The starting design was a nanobody of 125 residues, modelled against a bacterial DUF2442 domain-containing protein. Every structure and every effect on binding described here was predicted by computation, not measured.

Target sequence: MRKINAVRANDDWTLEIAFDDGAERRHDVKPLLGCEAFAGLKNIEIFRSIHNGGYFVEWDNEADLSADTLYIEGKVIQH

Starting nanobody: EVQLVESGGGVVQPGGSLRLSCAASGFSVGENSVYWYRQAAGIERELIASIKRSGRTFYVDSVKGRFTISRDNSENTMYLQMNSLRAEDTGLYYCAKNNPLNTGEWVTPEESYYWGQGTLVTVSS

A model of the two together, with the target as the first chain:
């Protein structure tokens, strides 16, 4: 199971994620905003208040995404 | 202001049971997501169970079927019932509550939660 060292919520509804193995991903949450569980994240203040649970991220409206989902479906960050 | 105080830890034989308590102040356990983490020696804290504001529960596979998270809103206390304890369950057990952080910065797990000081569980024969 992947562990998230750090996560950042950007003002464009994307996440930047740094994993404990050195991998980095960018994940676009906008496609999920149409789902009931994630609809509250349309409020940017809620989206910005992300919590890093280690093996998941979560927001105050109980929406969450697993570390594995973020690793598999996120775009690799190029430098 | 926000405080979490764990209790109920102790020494127990394999196969035994313990019930941990997390007394909360500064927030309502029934209106927030609350969590149990544990930390074995030489390992970072790991989530073991949570209960969301909605009452939805989650358990990691290693404790599923053996541990039960619950809360008592009238006592503002969260509990962890631990049955069929194993040596690998030994560690320091923390309860946690999410910490609303100012955004725009990278956040680690330590920064994302308010933590108690922990209660020690030792499973040994």
């Amino acid at each position: 199971m992947r562990k998230i060292n750090a996560v950042r919520a950007n003002d464009d509804w994307t996440l930047e994620i740094a994993f404990d193995d050195g991998a980095e991903r960018r994940h676009d949450v906008k496609p999920l905003l149409g789902c009931e569980a994630f609809a509250g994240l349309k409020n940017i203040e809620i989206f910005r208040s992300i919590h890093n649970g280690g093996y998941f991220v979560e927001w105050d409206n109980e929406a969450d995404l697993s570390a594995d989902t973020l690793y598999i479906e996120g775009k690799v960050i190029q430098h | 202001e926000v405080q979490l105080v764990e209790s109920g830890g102790g020494v127990v034989q394999p196969g035994g049971s313990l019930r941990l308590s997390c007394a909360a102040s500064g927030f309502s356990v029934g209106e927030n997501s609350v969590y149990w983490y544990r930390q074995a020696a030489g390992i970072e804290r790991e989530l073991i169970a949570s209960i969301k504001r909605s009452g939805r529960t989650f358990y990691v596979d290693s404790v599923k079927g053996r541990f039960t998270i619950s809360r008592d809103n009238s006592e503002n206390t969260m509990y962890l019932q631990m049955n069929s304890l194993r040596a690998e369950d030994t560690g320091l057990y923390y309860c946690a509550k999410n910490n609303p952080l100012n955004t725009g910065e990278w956040v680690t797990p330590e920064e994302s939660y308010y933590w108690g000081q922990g209660t020690l569980v030792t499973v040994s024969s």

Residues are numbered sequentially along each chain, not by an antibody scheme. The nanobody's CDR3 loop lay across the target, with Trp106 and Val107 on the strand around target Val7, and Asn98, Pro109, Ser112 and Tyr113 along the target loop from His51 to Gly53. CDR1 and CDR2 faced an acidic patch formed by target Glu58, Glu62 and Asp64, while the framework reached target Lys3, Gly53 and Phe56.

The first candidate, E105K, reversed the charge of a CDR3 glutamate that only grazed target Val7 and Arg8. Predicted affinity stayed about level, and the replacement was not kept. The lysine was just as peripheral, which probably explains why its charge mattered little. Elsewhere, binder Arg56 gained a salt bridge to target Glu62, while binder Lys52 lost one to Asp64.

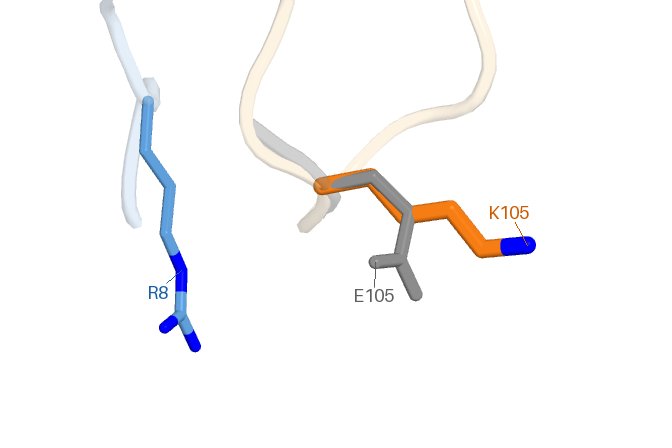
E105K beside target Arg8, with the old side chain in gray, the new one in orange and the target in blue. Throughout, dashed lines are the polar contacts of just the one model drawn; a bond that most other predictions lack is treated as absent in the text.

P109G removed the ring of a CDR3 proline that rested against target Asn52. Predicted affinity fell, so the proline stayed. The variant could not be placed reliably on the target. Glycine offers no side chain for packing and loosens the backbone, and either effect could have contributed.

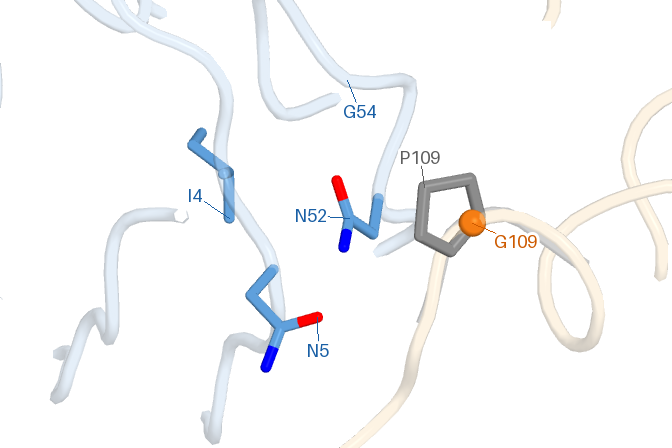
P109G among target Ile4, Asn5, Asn52 and Gly54.

Binder Thr103, also in CDR3, lay against target Arg48 and hydrogen-bonded to it. T103S took away its methyl group and kept the hydroxyl. There was little change in predicted affinity, and the starting design was retained. Serine made only faint contact with Arg48, suggesting that the threonine's interactions there had been worth little.

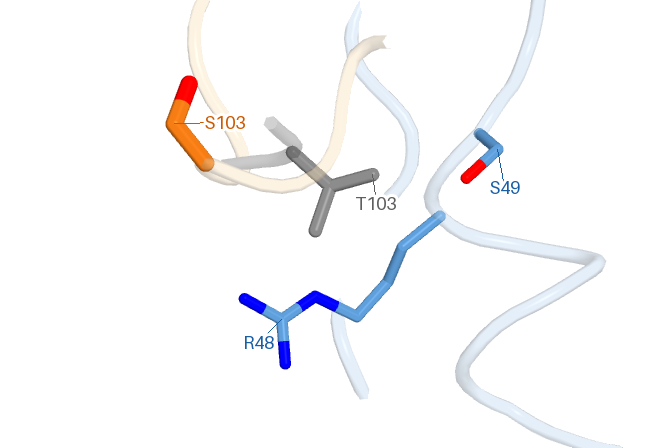
T103S with target Arg48 and Ser49.

In CDR2, S54F put an aromatic ring in place of a serine that hydrogen-bonded to target Glu62 through both backbone and side chain. Predicted affinity held roughly steady, and the candidate was set aside. Phenylalanine made neither bond and merely brushed Glu62. Hydrogen bonds that compete with water often bring little net gain, which may have been the case here.

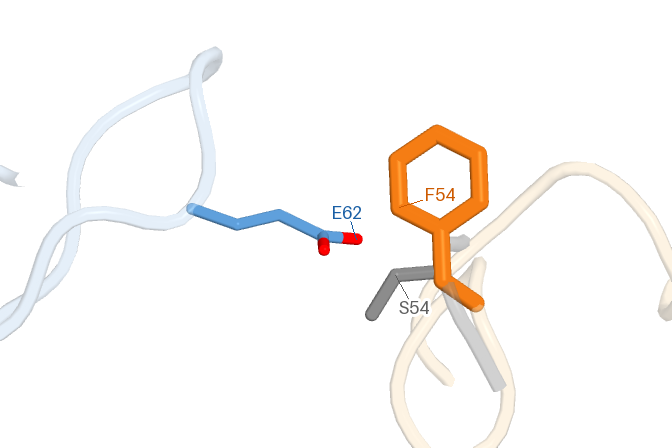
S54F next to target Glu62.

S54R exchanged the same serine, with its bonds to target Glu62, for a positively charged residue. This too left predicted affinity about where it had been and was not adopted. Despite its complementary charge, the arginine scarcely reached Glu62, though binder Ser112 gained a backbone hydrogen bond to target His51. Position 54 appeared tolerant of very different side chains.

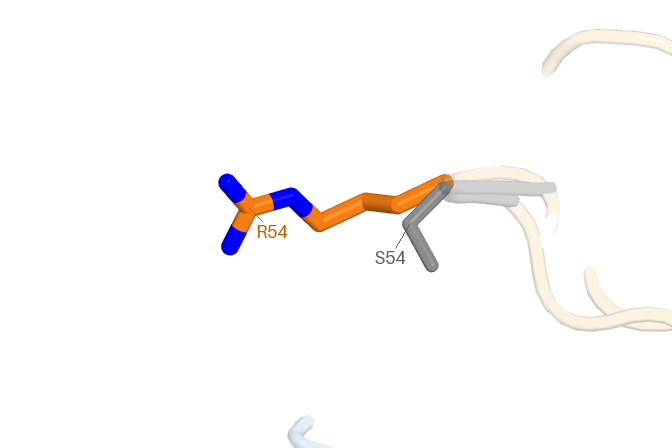
S54R, with the old binder laid onto the new pose and no target residue close enough to be drawn.

Trp106 of CDR3 spread over target Ala6, Val7, Arg8, Glu16 and Ile17, and W106V reduced it to a small branched side chain. The result was a fall in predicted affinity, and tryptophan was retained. No dependable model of the complex emerged, but valine was probably too small to span the two strands that the indole ring had covered.

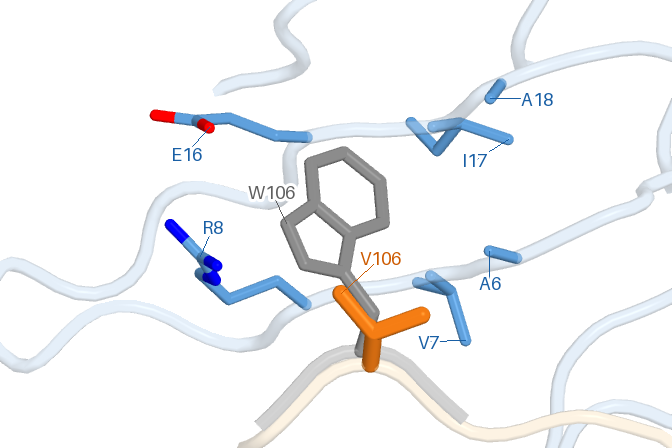
W106V over target Ala6, Val7, Arg8, Glu16, Ile17 and Ala18.

K52Y placed a tyrosine in CDR2 where lysine had formed salt bridges with target Glu58 and Asp64 and leaned on Glu62. Predicted affinity dropped, and the replacement was discarded. The variant's position on the target was uncertain. A plausible cause was the exchange of a flexible positive side chain for a bulky neutral one amid several carboxylates.

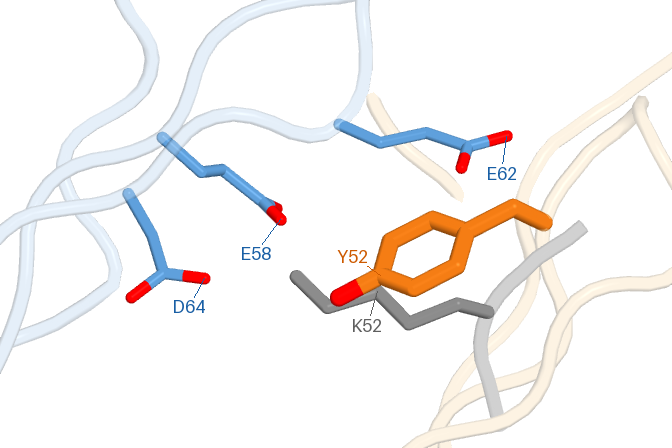
K52Y facing target Glu58, Glu62 and Asp64.

Binder Ser112 sat against target His51 and Asn52 and hydrogen-bonded to the backbone of the latter. S112R gave this CDR3 position a long, charged side chain. With it, predicted affinity fell, leaving the starting design as the best so far. The modelling settled on no trustworthy arrangement, perhaps because arginine could not fit where serine had approached the target backbone so closely.

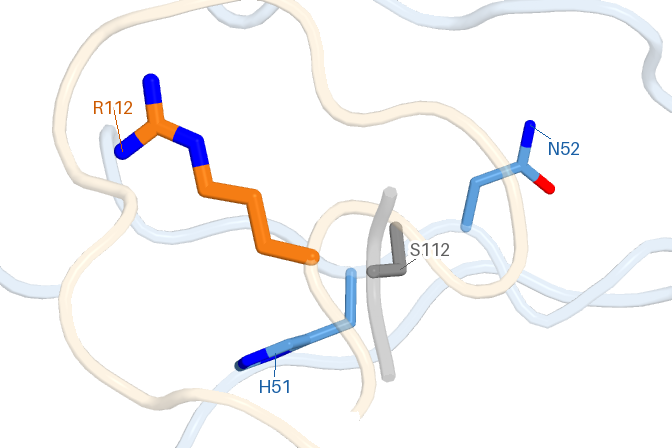
S112R near target His51 and Asn52, with the variant laid onto the earlier design's pose.

N98R introduced arginine near the start of CDR3, where asparagine had rested against target His51. Predicted affinity rose sharply, and this candidate became the best design so far. Arg98 kept the His51 contact, lay along target Glu58 and formed salt bridges with both Glu58 and Asp60. Its length and charge probably let it engage acidic groups that asparagine had left unused. Farther along the loop, binder Asn102 gained a hydrogen bond to target Glu45, while binder Thr103 lost its packing against Arg48.

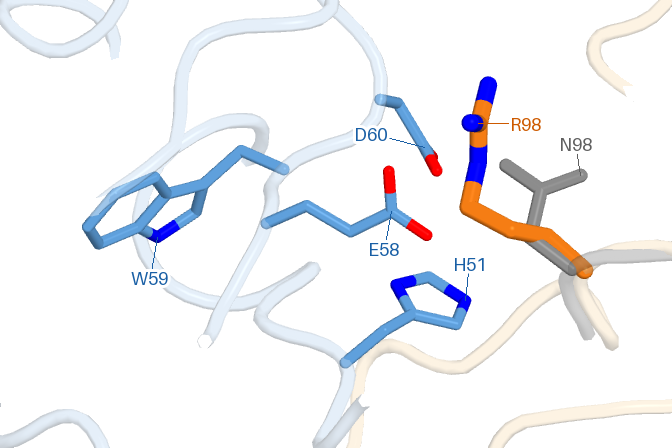
N98R with target His51, Glu58, Trp59 and Asp60.

With Arg98 carried forward, W106F substituted a smaller aromatic ring for the tryptophan covering target Ala6 to Arg8, Glu16 and Ile17. A large fall in predicted affinity followed, and tryptophan again stayed. The complex could not be modelled with confidence. Taken with the valine result, this suggested that the site needed the breadth of the indole, and that being hydrophobic or aromatic was not enough.

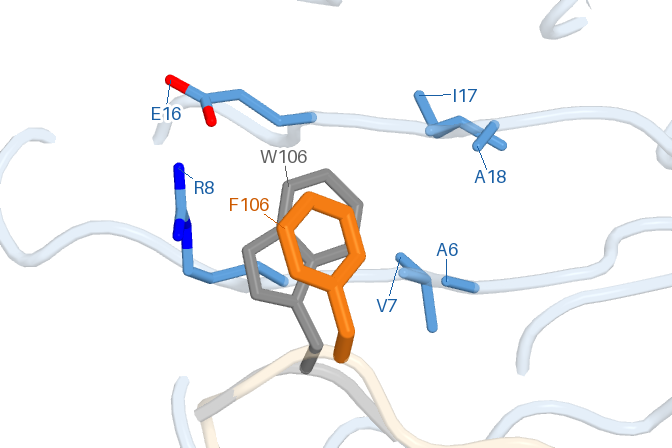
W106F over target Ala6, Val7, Arg8, Glu16, Ile17 and Ala18.

Thr108 in CDR3 made only glancing contact with target Asn5 and Asn52, and T108L made it larger and nonpolar. Predicted affinity fell steeply, so the replacement was dropped. Leucine touched the same residues just as lightly, but binder Ser33 lost a hydrogen bond to target Glu62, and binder Glu44 and Val107 lost their packing against target Lys3 and Val7, respectively. The local contacts did not explain so large an effect; threonine may have helped hold the loop in shape.

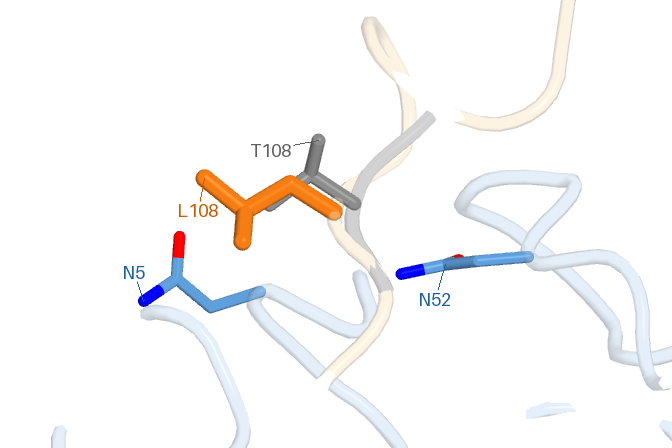
T108L beside target Asn5 and Asn52.

P109V put a branched side chain in place of the proline lying against target Asn52. Predicted affinity rose, and Val109 joined Arg98 in the best design so far. Valine preserved the Asn52 contact, while hydrogen bonds involving backbone atoms appeared between binder Arg45 and target Lys3, binder Arg98 and target Asp60, and binder Leu101 and target Ser49. Binder Glu44 no longer packed against target Lys3, and binder Arg53 lost a bond to the backbone of target Asp60. Valine may have let the loop settle differently while supplying the bulk and some of the stiffness that glycine lacked.

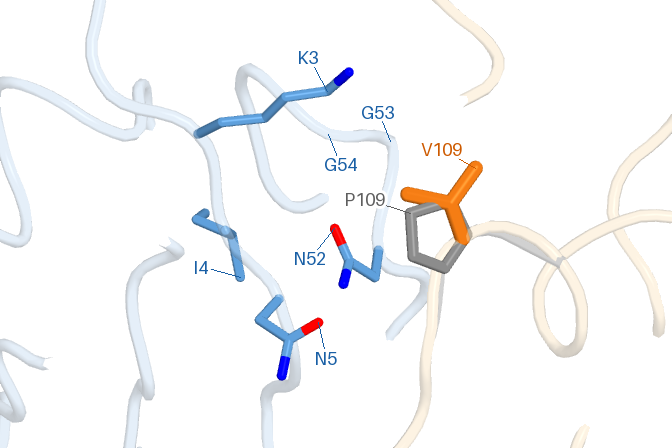
P109V among target Lys3, Ile4, Asn5, Asn52, Gly53 and Gly54.

S112I brought a hydrophobic side chain to the position where serine nestled against target His51 and Asn52 and bonded to the Asn52 backbone. It lowered predicted affinity greatly and was not kept. No reliable binding geometry was obtained. Since arginine and isoleucine differ in chemistry but are both larger than serine, crowding or loss of the hydroxyl's hydrogen bond seemed the likely common cause.

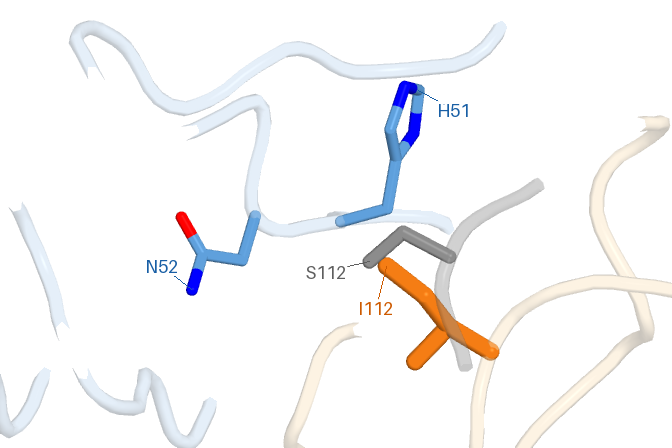
S112I against target His51 and Asn52.

The neighbouring binder residue, Tyr113, lay over target Gly53 and hydrogen-bonded to Glu58. Y113R replaced its ring with a positively charged side chain. Predicted affinity fell a long way, and tyrosine remained. Arg113 formed a salt bridge with Glu58 but gave up the Gly53 contact, and binder Arg98 lost its own bridge to Glu58. Binder Tyr37 and Ser33 also lost hydrogen bonds, although binder Leu47 gained contact with target Tyr55 and binder Ser54 bonded to target Glu62. The new arginine may have competed with Arg98 for one carboxylate while sacrificing the ring's fit against the target loop.

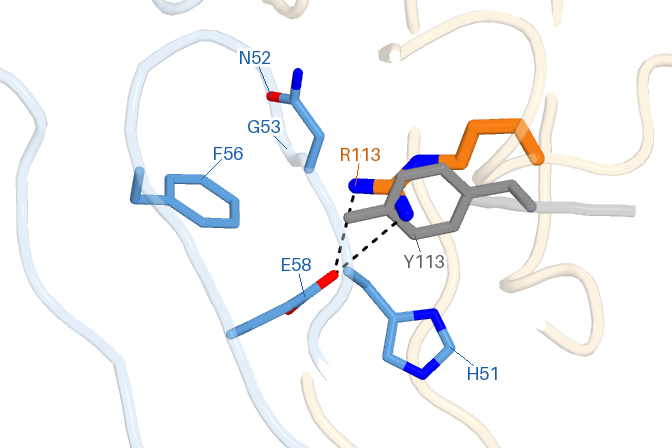
Y113R with target His51, Asn52, Gly53, Phe56 and Glu58.

G104T added a side chain to a CDR3 glycine that only skimmed target Arg8 and Ala9. This brought a rise in predicted affinity, and the candidate became the best design so far. Thr104 made a backbone hydrogen bond to target Arg8 and settled against target Arg48. That arginine also gained packing from binder Asn102 and a backbone-to-backbone hydrogen bond with binder Thr103, while framework Glu46 met target Tyr55. The closer fit around Arg48 probably outweighed the loss of binder Leu101's bond to target Ser49 and binder Val107's packing against target Val7.

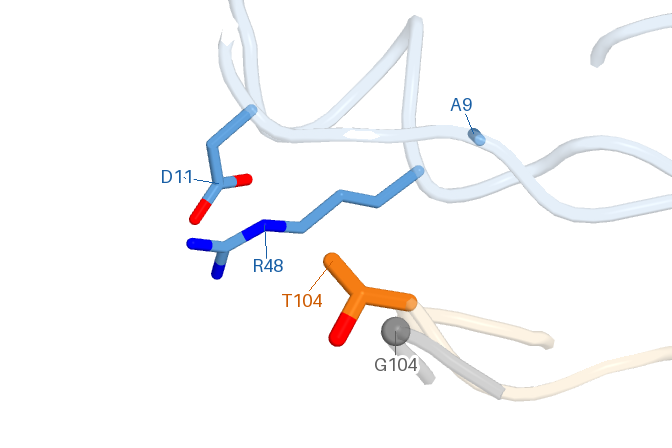
G104T with target Ala9, Asp11 and Arg48.

T103S was then made in this new setting, where the threonine's backbone was bonded to that of target Arg48. Predicted affinity was essentially unchanged, and threonine was kept. Serine made the same bond, as might be expected of an interaction that did not involve the side chain. Binder Arg53 lost its packing and salt bridge with target Glu62, at no evident net cost.

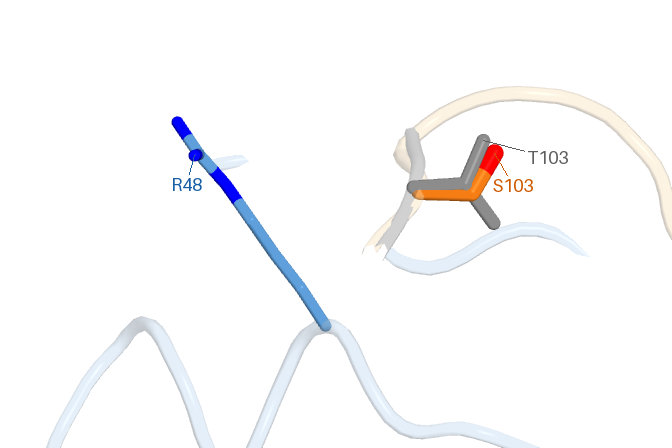
T103S beside target Arg48.

The best design overall carried N98R, P109V and G104T. Its predicted affinity was far above that of the starting design, and its interface was modelled with confidence.

Final nanobody: EVQLVESGGGVVQPGGSLRLSCAASGFSVGENSVYWYRQAAGIERELIASIKRSGRTFYVDSVKGRFTISRDNSENTMYLQMNSLRAEDTGLYYCAKRNPLNTTEWVTVEESYYWGQGTLVTVSS

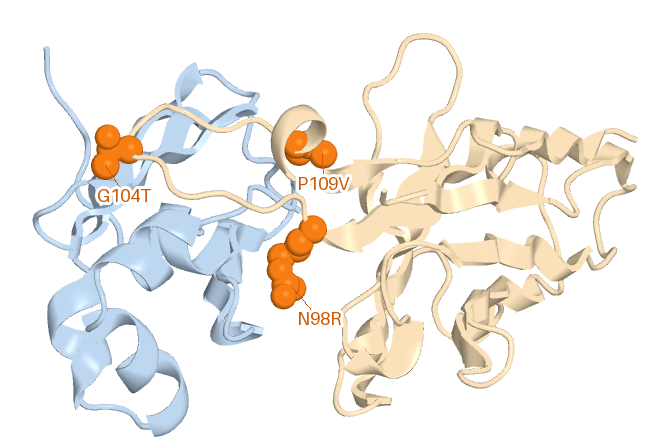
The whole final complex, with the target in pale blue, the binder in pale orange and the side chains that differ from the start as orange spheres.

The predictions favored a binder that met the target's acidic patch with well-placed positive charges, Arg98 reaching target Glu58 and Asp60 and Lys52 reaching target Asp64. They also favored a full tryptophan at binder position 106 across the target's strands, a small serine at 112 against target His51 and Asn52, and a tyrosine at 113 over target Gly53. Within CDR3, compact branched residues did best among those tried: threonine at 104 and 108, and valine at 109. Binder positions 54, 103 and 105 tolerated the replacements made there without benefiting from them. The changes to avoid, by these predictions, were shrinking Trp106, enlarging Ser112, and placing tyrosine at 52, leucine at 108 or glycine at 109. Added positive charge was no general remedy: it helped at 98, made little difference at 54 or 105, and lowered predicted affinity at 112 and 113, where it displaced side chains already fitted to the target's loop.